# Nanobody design against a bacterial DUF4099 domain-containing protein

The target is a bacterial DUF4099 domain-containing protein.

Target sequence: MNTNQNARHIYKAEDIDWNGLEAAGISKKQLETSGDMELLLQGKETEIVPLKLRTPVISLTMDATLKLVPDGNGRPVMEINGLRQKETPEI

Starting nanobody: EVQLVESGGGLVQPGGSLTLSCAASGFMFDFASTAWYRQAPGKKRELVAFIFEAIGTTYMDSVKGRFTISRDNAKNSVYLQMNSLRAEDTAVYYCAASQEFDRDSSWGQGTLVTVSS

Predicted complex (target, then binder):
């Protein structure tokens, strides 16, 4: 009874589409190693995470925070708050 | 051929609101990856907001809390709700989108948003 902290998970990691996130450049292992996964599963915003995002419509490096939010069905989806975007040098 | 058409731009006073739409024409289009960009005169084009498939959204800090990206695949459209508009938001707004596993993106022609008193 040495903890009165109610730091409960409100999301389950298996409910997150990690394949989609990895395809965009967001690593599950990175978030687990940094301890940000615990914040996410509690519904909290992460510390600042450096991201290299690469999709057909976006290719950039940014510092960001991450947060899980429910979609219309209550499933957790990732919300990303981009603090600064850094562009790759162009030809 | 898929074409994206932005609409909803116009002249609005500071503090006002606009809803931008980005619609695909020609066939049903699953907006698996969609980004809104803006370009003010004399400045580089910058990312404003981004949705990747159905798994999440991204907002740049300059618009977070004021802008909301959403999609409605039944209407073949993506939206950018813009609230608390500021003069600095004046720009041509572009949507770019890609279907699942496409390497190519499609872009609209842009819609002008002017925030001026």
């Amino acid at each position: 009874m040495n903890t009165n902290q109610n730091a409960r998970h409100i999301y389950k990691a298996e409910d997150i589409d990690w394949n989609g996130l990895e395809a965009a450049g967001i690593s599950k292992k990175q978030l687990e190693t940094s301890g940000d996964m615990e914040l996410l599963l509690q519904g909290k915003e992460t510390e600042i995470v450096p991201l290299k995002l690469r999709t057909p419509v976006i290719s950039l490096t940014m510092d960001a925070t991450l947060k899980l939010v429910p979609d219309g069905n209550g499933r957790p989806v990732m919300e990303i708050n981009g603090l600064r975007q850094k562009e790759t040098p162009e030809i | 051929e898929v074409q994206l058409v932005e609409s909803g731009g116009g002249l609005v006073q500071p503090g006002g609101s606009l809803t931008l739409s980005c619609a695909a024409s020609g066939f049903m289009f699953d907006f698996a990856s969609t980004a809104w960009y803006r370009q003010a005169p004399g400045k580089k084009r910058e990312l404003v907001a981004f949705i990747f498939e159905a798994i999440g959204t991204t907002y740049m800090d300059s618009v977070k809390g004021r802008f909301t990206i959403s999609r409605d695949n039944a209407k073949n459209s993506v939206y950018l709700q813009m609230n608390s508009l500021r003069a600095e938001d004046t720009a041509v707004y572009y949507c770019a989108a890609s279907q699942e596993f496409d390497r190519d993106s499609s872009w609209g022609q842009g819609t002008l948003v002017t925030v001026s008193s």

All structures and effects on binding described here are predictions, not measurements.

## The contacts around target Val57 and along CDR2

Problem 1. Binder Ala35 rests against target Val57, while the backbone of binder Thr57, in CDR2, hydrogen-bonds to target Met78 and Ile80. What do Ala35Met and Thr57Trp do together?

Solution. They are predicted to impair binding greatly, so the starting design remains the template, the best so far, on which each round builds. No reliable pose emerges. Added bulk may crowd either site.

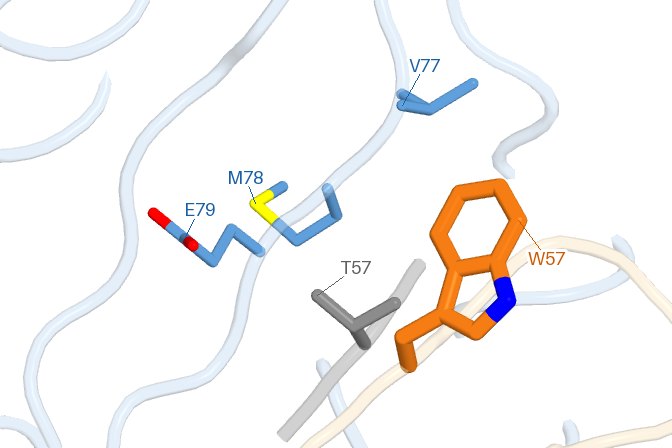
Thr57Trp beside target Val77, Met78 and Glu79, with the old side chain gray, the new one orange and target residues blue. Throughout, dashed lines are the polar contacts of just the one model drawn; only those that persist from model to model count as bonds in the text.

Problem 2. In binder CDR3, Ser98 lies against target Pro56, and Ser105 grazes target Pro56 and Val57. What follows from Ser98Asn with Ser105Trp?

Solution. A much weaker binder is expected, and both changes are dropped. The variant cannot be placed with confidence, so contacts offer no explanation.

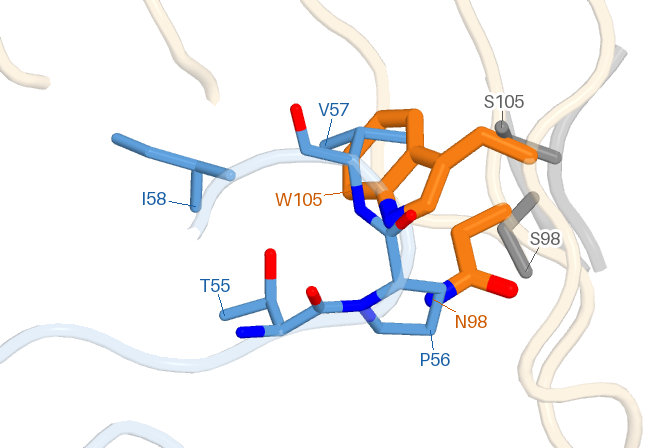
Ser98Asn and Ser105Trp, overlaid on the template's pose, near target Thr55 through Ile58.

Problem 3. Binder Ala35, in CDR1, offers target Val57 only a methyl group. How does Ala35Leu fare?

Solution. Predicted binding is about the same, and the template stays. Leucine reaches target Val57 and Ile58, but binder Tyr37 loses its hydrogen bond to the target Val57 backbone. Gains and losses may cancel.

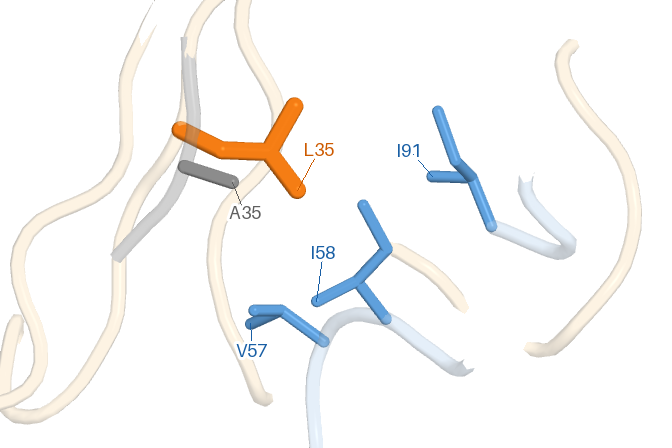
Ala35Leu with target Val57, Ile58 and Ile91.

Problem 4. In binder CDR2, Phe52 contacts target Gly20, Ala24 and Thr55, while Ile55 touches target Leu21 and pairs with the target Met78 backbone. What happens with Phe52Tyr and Ile55Asn?

Solution. The pair is expected to hurt badly and is discarded. No dependable pose is found. Both changes add polarity against a largely nonpolar patch, which is a possible cause.

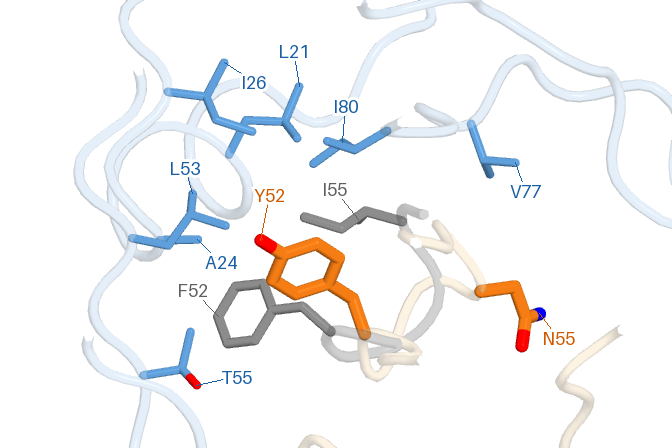
Phe52Tyr and Ile55Asn, overlaid on the template's pose, near target Leu21, Ala24 and Thr55.

Problem 5. Binder Phe52 spans target Gly20, Ala24 and Thr55, and binder Ser98 meets target Pro56. What about Phe52Ser with Ser98Val?

Solution. Binding is predicted to be severely impaired, leaving the template unchanged. The pose is uncertain. Serine may supply too little nonpolar surface, but its effect cannot be separated from valine's.

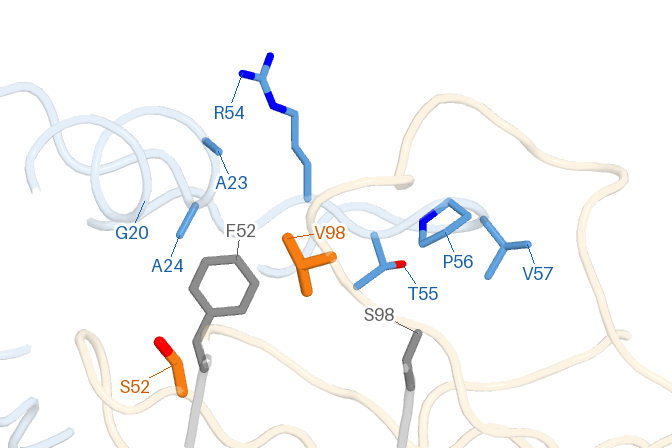
Phe52Ser and Ser98Val with target Gly20, Ala24, Thr55 and Pro56.

Problem 6. Binder Ser33, in CDR1, hydrogen-bonds to target Thr55, and binder Ala96, in CDR3, touches target Val57. How do Ser33Trp and Ala96Met affect binding?

Solution. This variant is expected to be a weaker binder and is set aside. Tryptophan covers target Thr55, Pro56 and Val57 without the hydrogen bond, and methionine still meets Val57. Binder Phe50 loses target Thr55 and Val57, suggesting that the larger side chains displace existing packing.

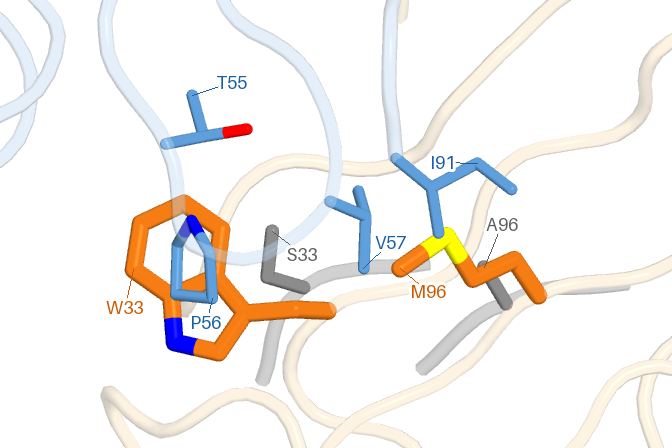
Ser33Trp and Ala96Met around target Thr55, Pro56 and Val57.

Problem 7. Binder Phe52 sits against target Gly20, Ala24 and Thr55, and binder Tyr59, also in CDR2, makes backbone hydrogen bonds to target Ile80 and Gly82. What do Phe52Leu and Tyr59Ala do?

Solution. They are predicted to improve binding, and both enter the template. Leucine contacts target Thr55 and Ile58, while alanine has no consistent partner in this model. Binder Lys64 gains a hydrogen bond to target Asn81, and binder Ser105 to the target Pro56 backbone. Smaller side chains may let the interface settle differently, though neither change can be credited alone.

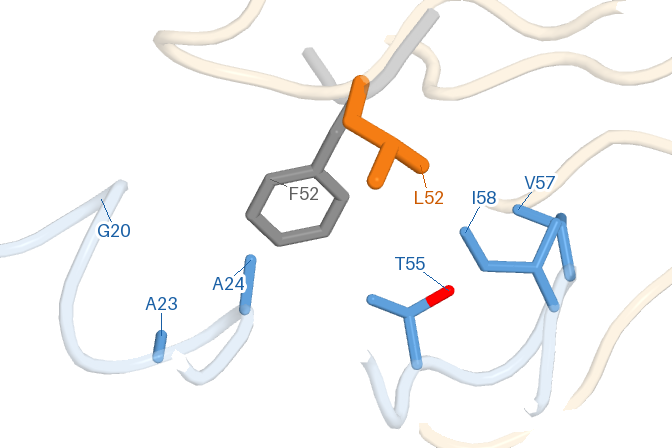
Phe52Leu among target Gly20, Ala24, Thr55 and Ile58.

Problem 8. Binder Ser98 still rests on target Pro56. What is the effect of Ser98Glu?

Solution. It is expected to hurt, so serine stays. Glutamate keeps the contact, but binder Ser105 loses its hydrogen bond to target Pro56. A charge may be poorly suited beside this nonpolar ring.

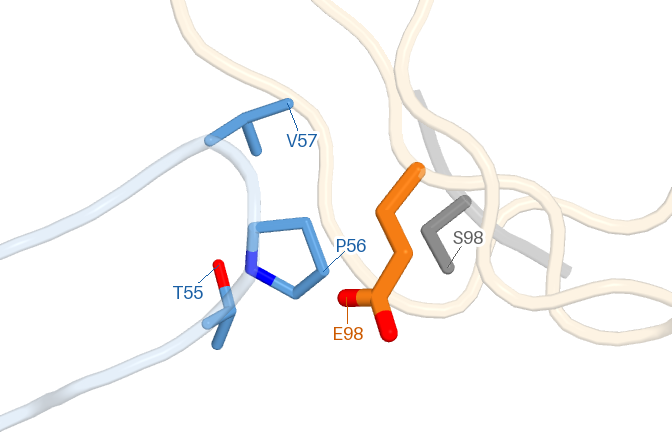
Ser98Glu beside target Thr55, Pro56 and Val57.

Problem 9. Binder Leu52 contacts target Thr55 and Ile58. How does Leu52Val compare?

Solution. A weaker binder is expected, and leucine is retained. Valine only brushes target Ala24, Thr55 and Ile58, and binder Ala54 loses its backbone hydrogen bond to target Met78. The shorter side chain probably lacks reach in this pose.

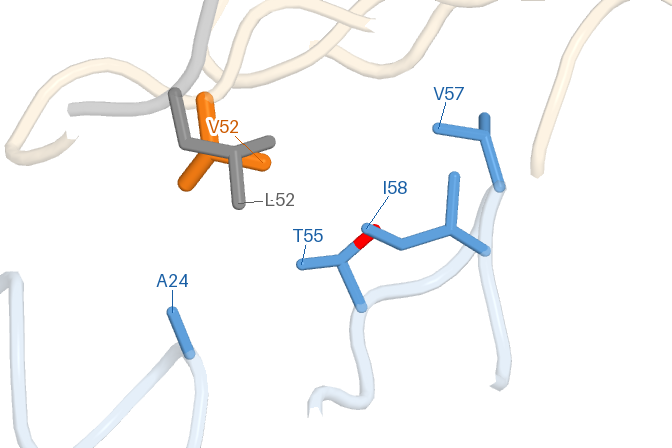
Leu52Val near target Ala24, Thr55 and Ile58.

Problem 10. With binder Leu52 against target Thr55 and Ile58, and binder Ser98 against target Pro56, what comes of Leu52Met plus Ser98Val?

Solution. The combination is predicted to impair binding and is not kept. Both positions hold their contacts, with methionine adding target Ala24 and valine adding target Val57. However, binder Leu47 loses target Ile58, and binder Gly56 loses its backbone bond to target Met78. Those losses may outweigh the extra packing.

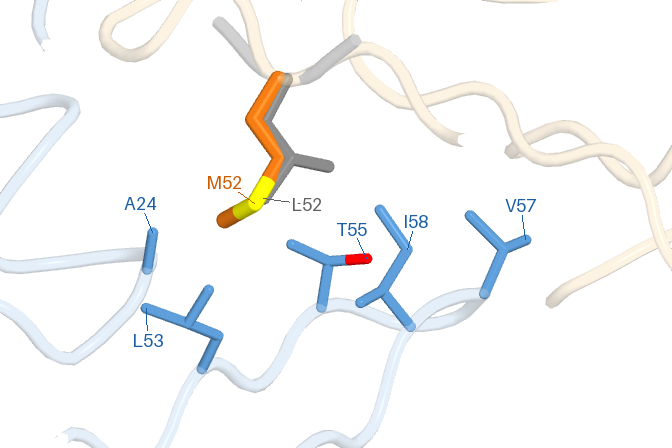
Leu52Met with target Ala24, Thr55 and Ile58.

## The target strand from Met78 to Gly82

Problem 11. Binder Gly56, in CDR2, hydrogen-bonds to target Met78, backbone to backbone. What does Gly56Ala do?

Solution. This change is expected to help and joins the template. Alanine preserves the bond and adds contact with target Glu79. Its methyl group also limits backbone flexibility, which may steady the pairing.

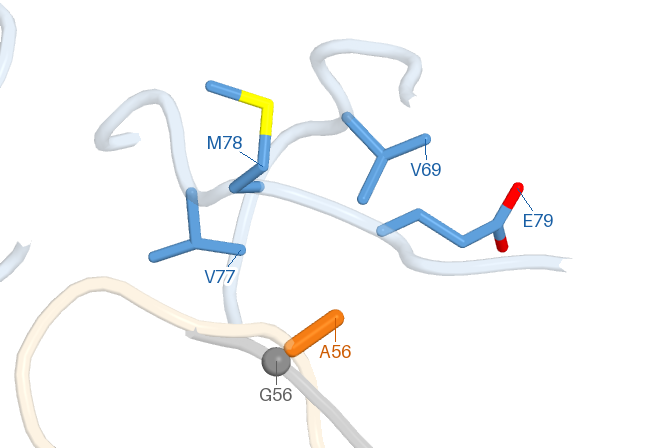
Gly56Ala alongside target Val77, Met78 and Glu79.

Problem 12. Binder Thr58, in CDR2, now makes only glancing contact with target Ile80. How does Thr58Leu fare?

Solution. The variant is expected to be a stronger binder and becomes the template. Leucine nestles against target Met62 and Ile80, plausibly matching these hydrophobic residues better than polar threonine does. The pose also shifts: binder Ile55 gains target Asp17 and Gly20, while binder Leu52 leaves target Thr55 and Ile58.

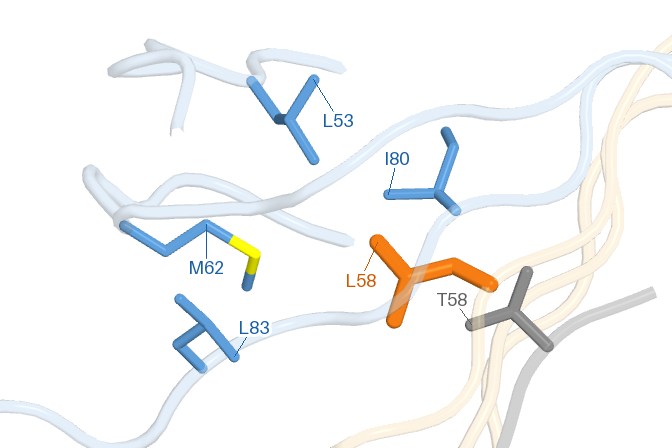
Thr58Leu with target Leu53, Met62 and Ile80.

## The surface from target Pro56 to Met62

Problem 13. Binder Leu52 now just skims target Gly20 and Ala24, and binder Ser98 touches target Pro56. What results from Leu52Ala with Ser98Phe?

Solution. Predicted binding is sharply impaired, and neither change is kept. Alanine has no lasting contact. Phenylalanine stays on target Pro56, but binder Ser105 loses target Val57. Crowding in CDR3 or lost support in CDR2 could be responsible.

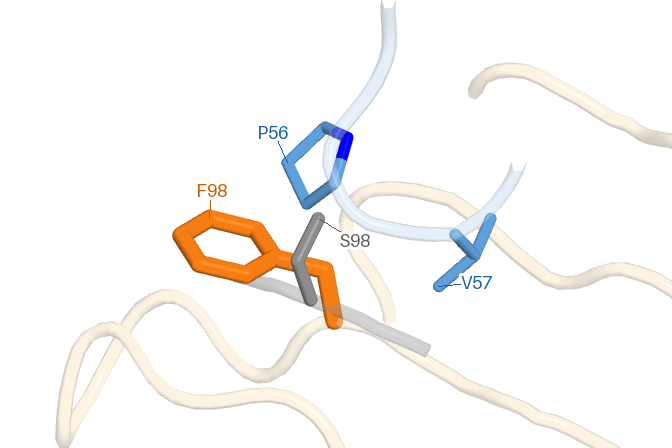
Ser98Phe beside target Pro56 and Val57.

Problem 14. Binder Leu58 contacts target Met62 and Ile80, and binder Ala96 contacts target Val57. What do Leu58Tyr and Ala96Gln do?

Solution. Together they are expected to hurt, so the template stands. Tyrosine adds target Leu60 and glutamine keeps target Val57, but the pose moves. Binder Ala59, whose backbone pairs with target Ile80 and Gly82 in the current template, loses those bonds. The extra bulk may pry the strands apart.

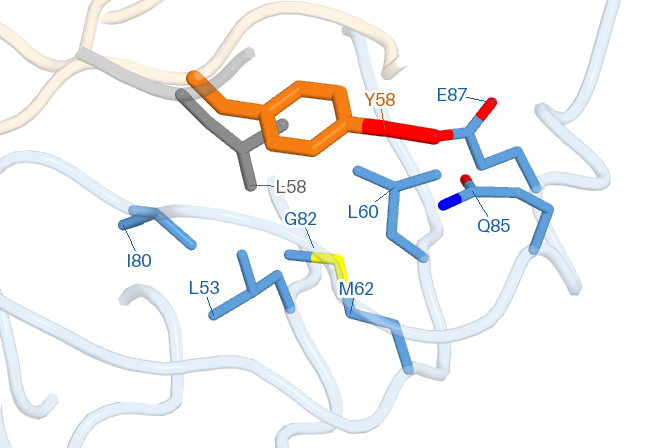
Leu58Tyr among target Leu60, Met62, Ile80 and Gly82.

Problem 15. Binder Ser33 now lies only loosely against target Thr55, Pro56 and Val57. What is the effect of Ser33Met?

Solution. Binding is predicted to be essentially unchanged, and serine stays. Methionine contacts target Pro56 and Val57, and binder Phe101 gains target Ala23, Ala24 and Thr55. These gains may be offset by lost packing of binder Asp61 against target Asn81 and binder Ser105 against target Val57.

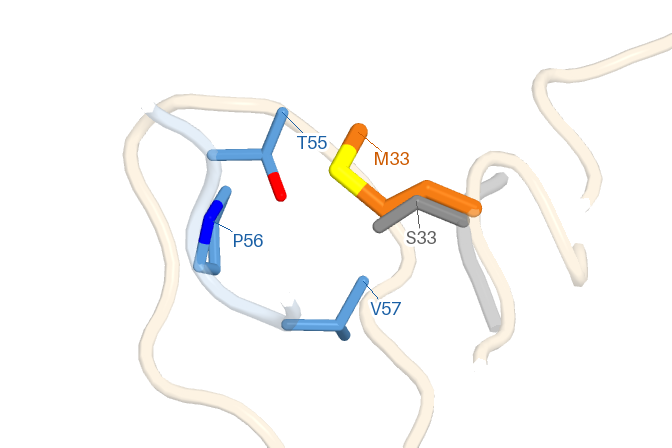
Ser33Met near target Thr55, Pro56 and Val57.

Problem 16. In binder CDR2, Phe50 covers target Val57 and Ile58, and Leu58 covers target Met62 and Ile80. What happens with Phe50Met and Leu58Val?

Solution. A far weaker binder is expected, and the pair is dropped. Methionine retains both partners, but valine reaches only target Ile80. Losing target Met62, the aromatic ring's broad surface, or both may explain the result.

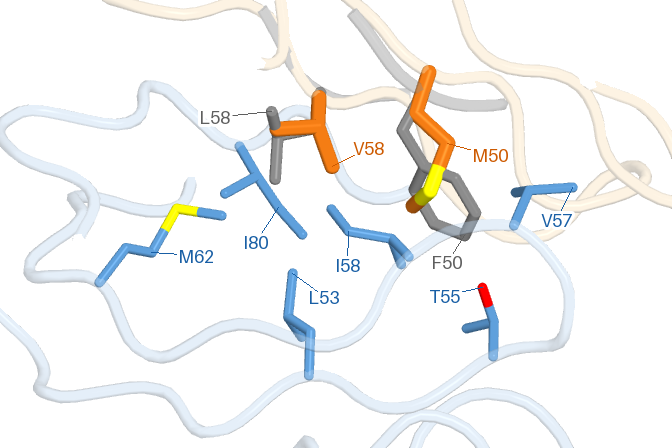
Phe50Met and Leu58Val with target Val57, Ile58, Met62 and Ile80.

## The whole interface

The best design carries Phe52Leu, Gly56Ala, Thr58Leu and Tyr59Ala. It is expected to be a much stronger binder than the starting nanobody, and its interface is modelled with confidence.

Final nanobody: EVQLVESGGGLVQPGGSLTLSCAASGFMFDFASTAWYRQAPGKKRELVAFILEAIATLAMDSVKGRFTISRDNAKNSVYLQMNSLRAEDTAVYYCAASQEFDRDSSWGQGTLVTVSS

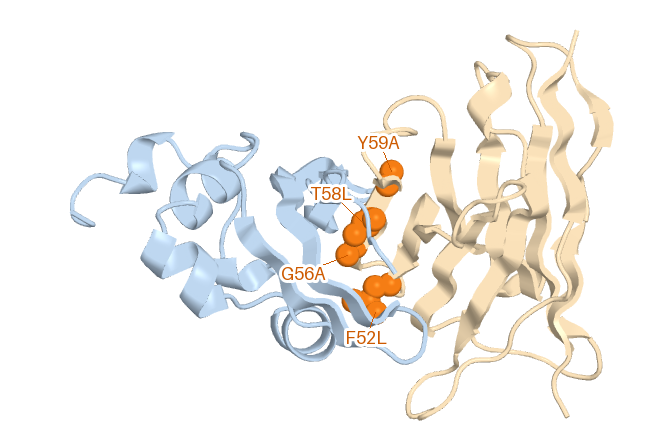
The final complex, with the target pale blue, the binder pale orange and side chains that differ from the start as orange spheres.

The predictions favor a binder whose backbone pairs with target Met78, Ile80 and Gly82, here through binder positions 55, 57, 59 and 61. Along this binder stretch, they favor alanine over glycine at 56 and a medium-sized hydrophobic leucine at 58. Leucine at 52 and alanine at 59 are favored as a pair. Binder Ile55 supplies nonpolar contact with target Leu21, and binder Lys64 forms a salt bridge with target Glu79.

Around target Pro56, Val57 and Ile58, the favored binder keeps hydrophobic Leu47 and Phe50, hydrogen-bonding Tyr37 and Ser105, and small Ala96 and Ser98. Methionine at binder position 33 or leucine at 35 is tolerated without predicted gain.

The predictions argue against glutamate at binder position 98 and valine at 52. Less directly, since these changes come in pairs, they discourage bulk at 57, 96, 98 and 105, polarity at 52 and 55, and replacing Phe50 or Leu58. Extra contacts seem to offer little when they cost hydrogen bonds to the target's backbone.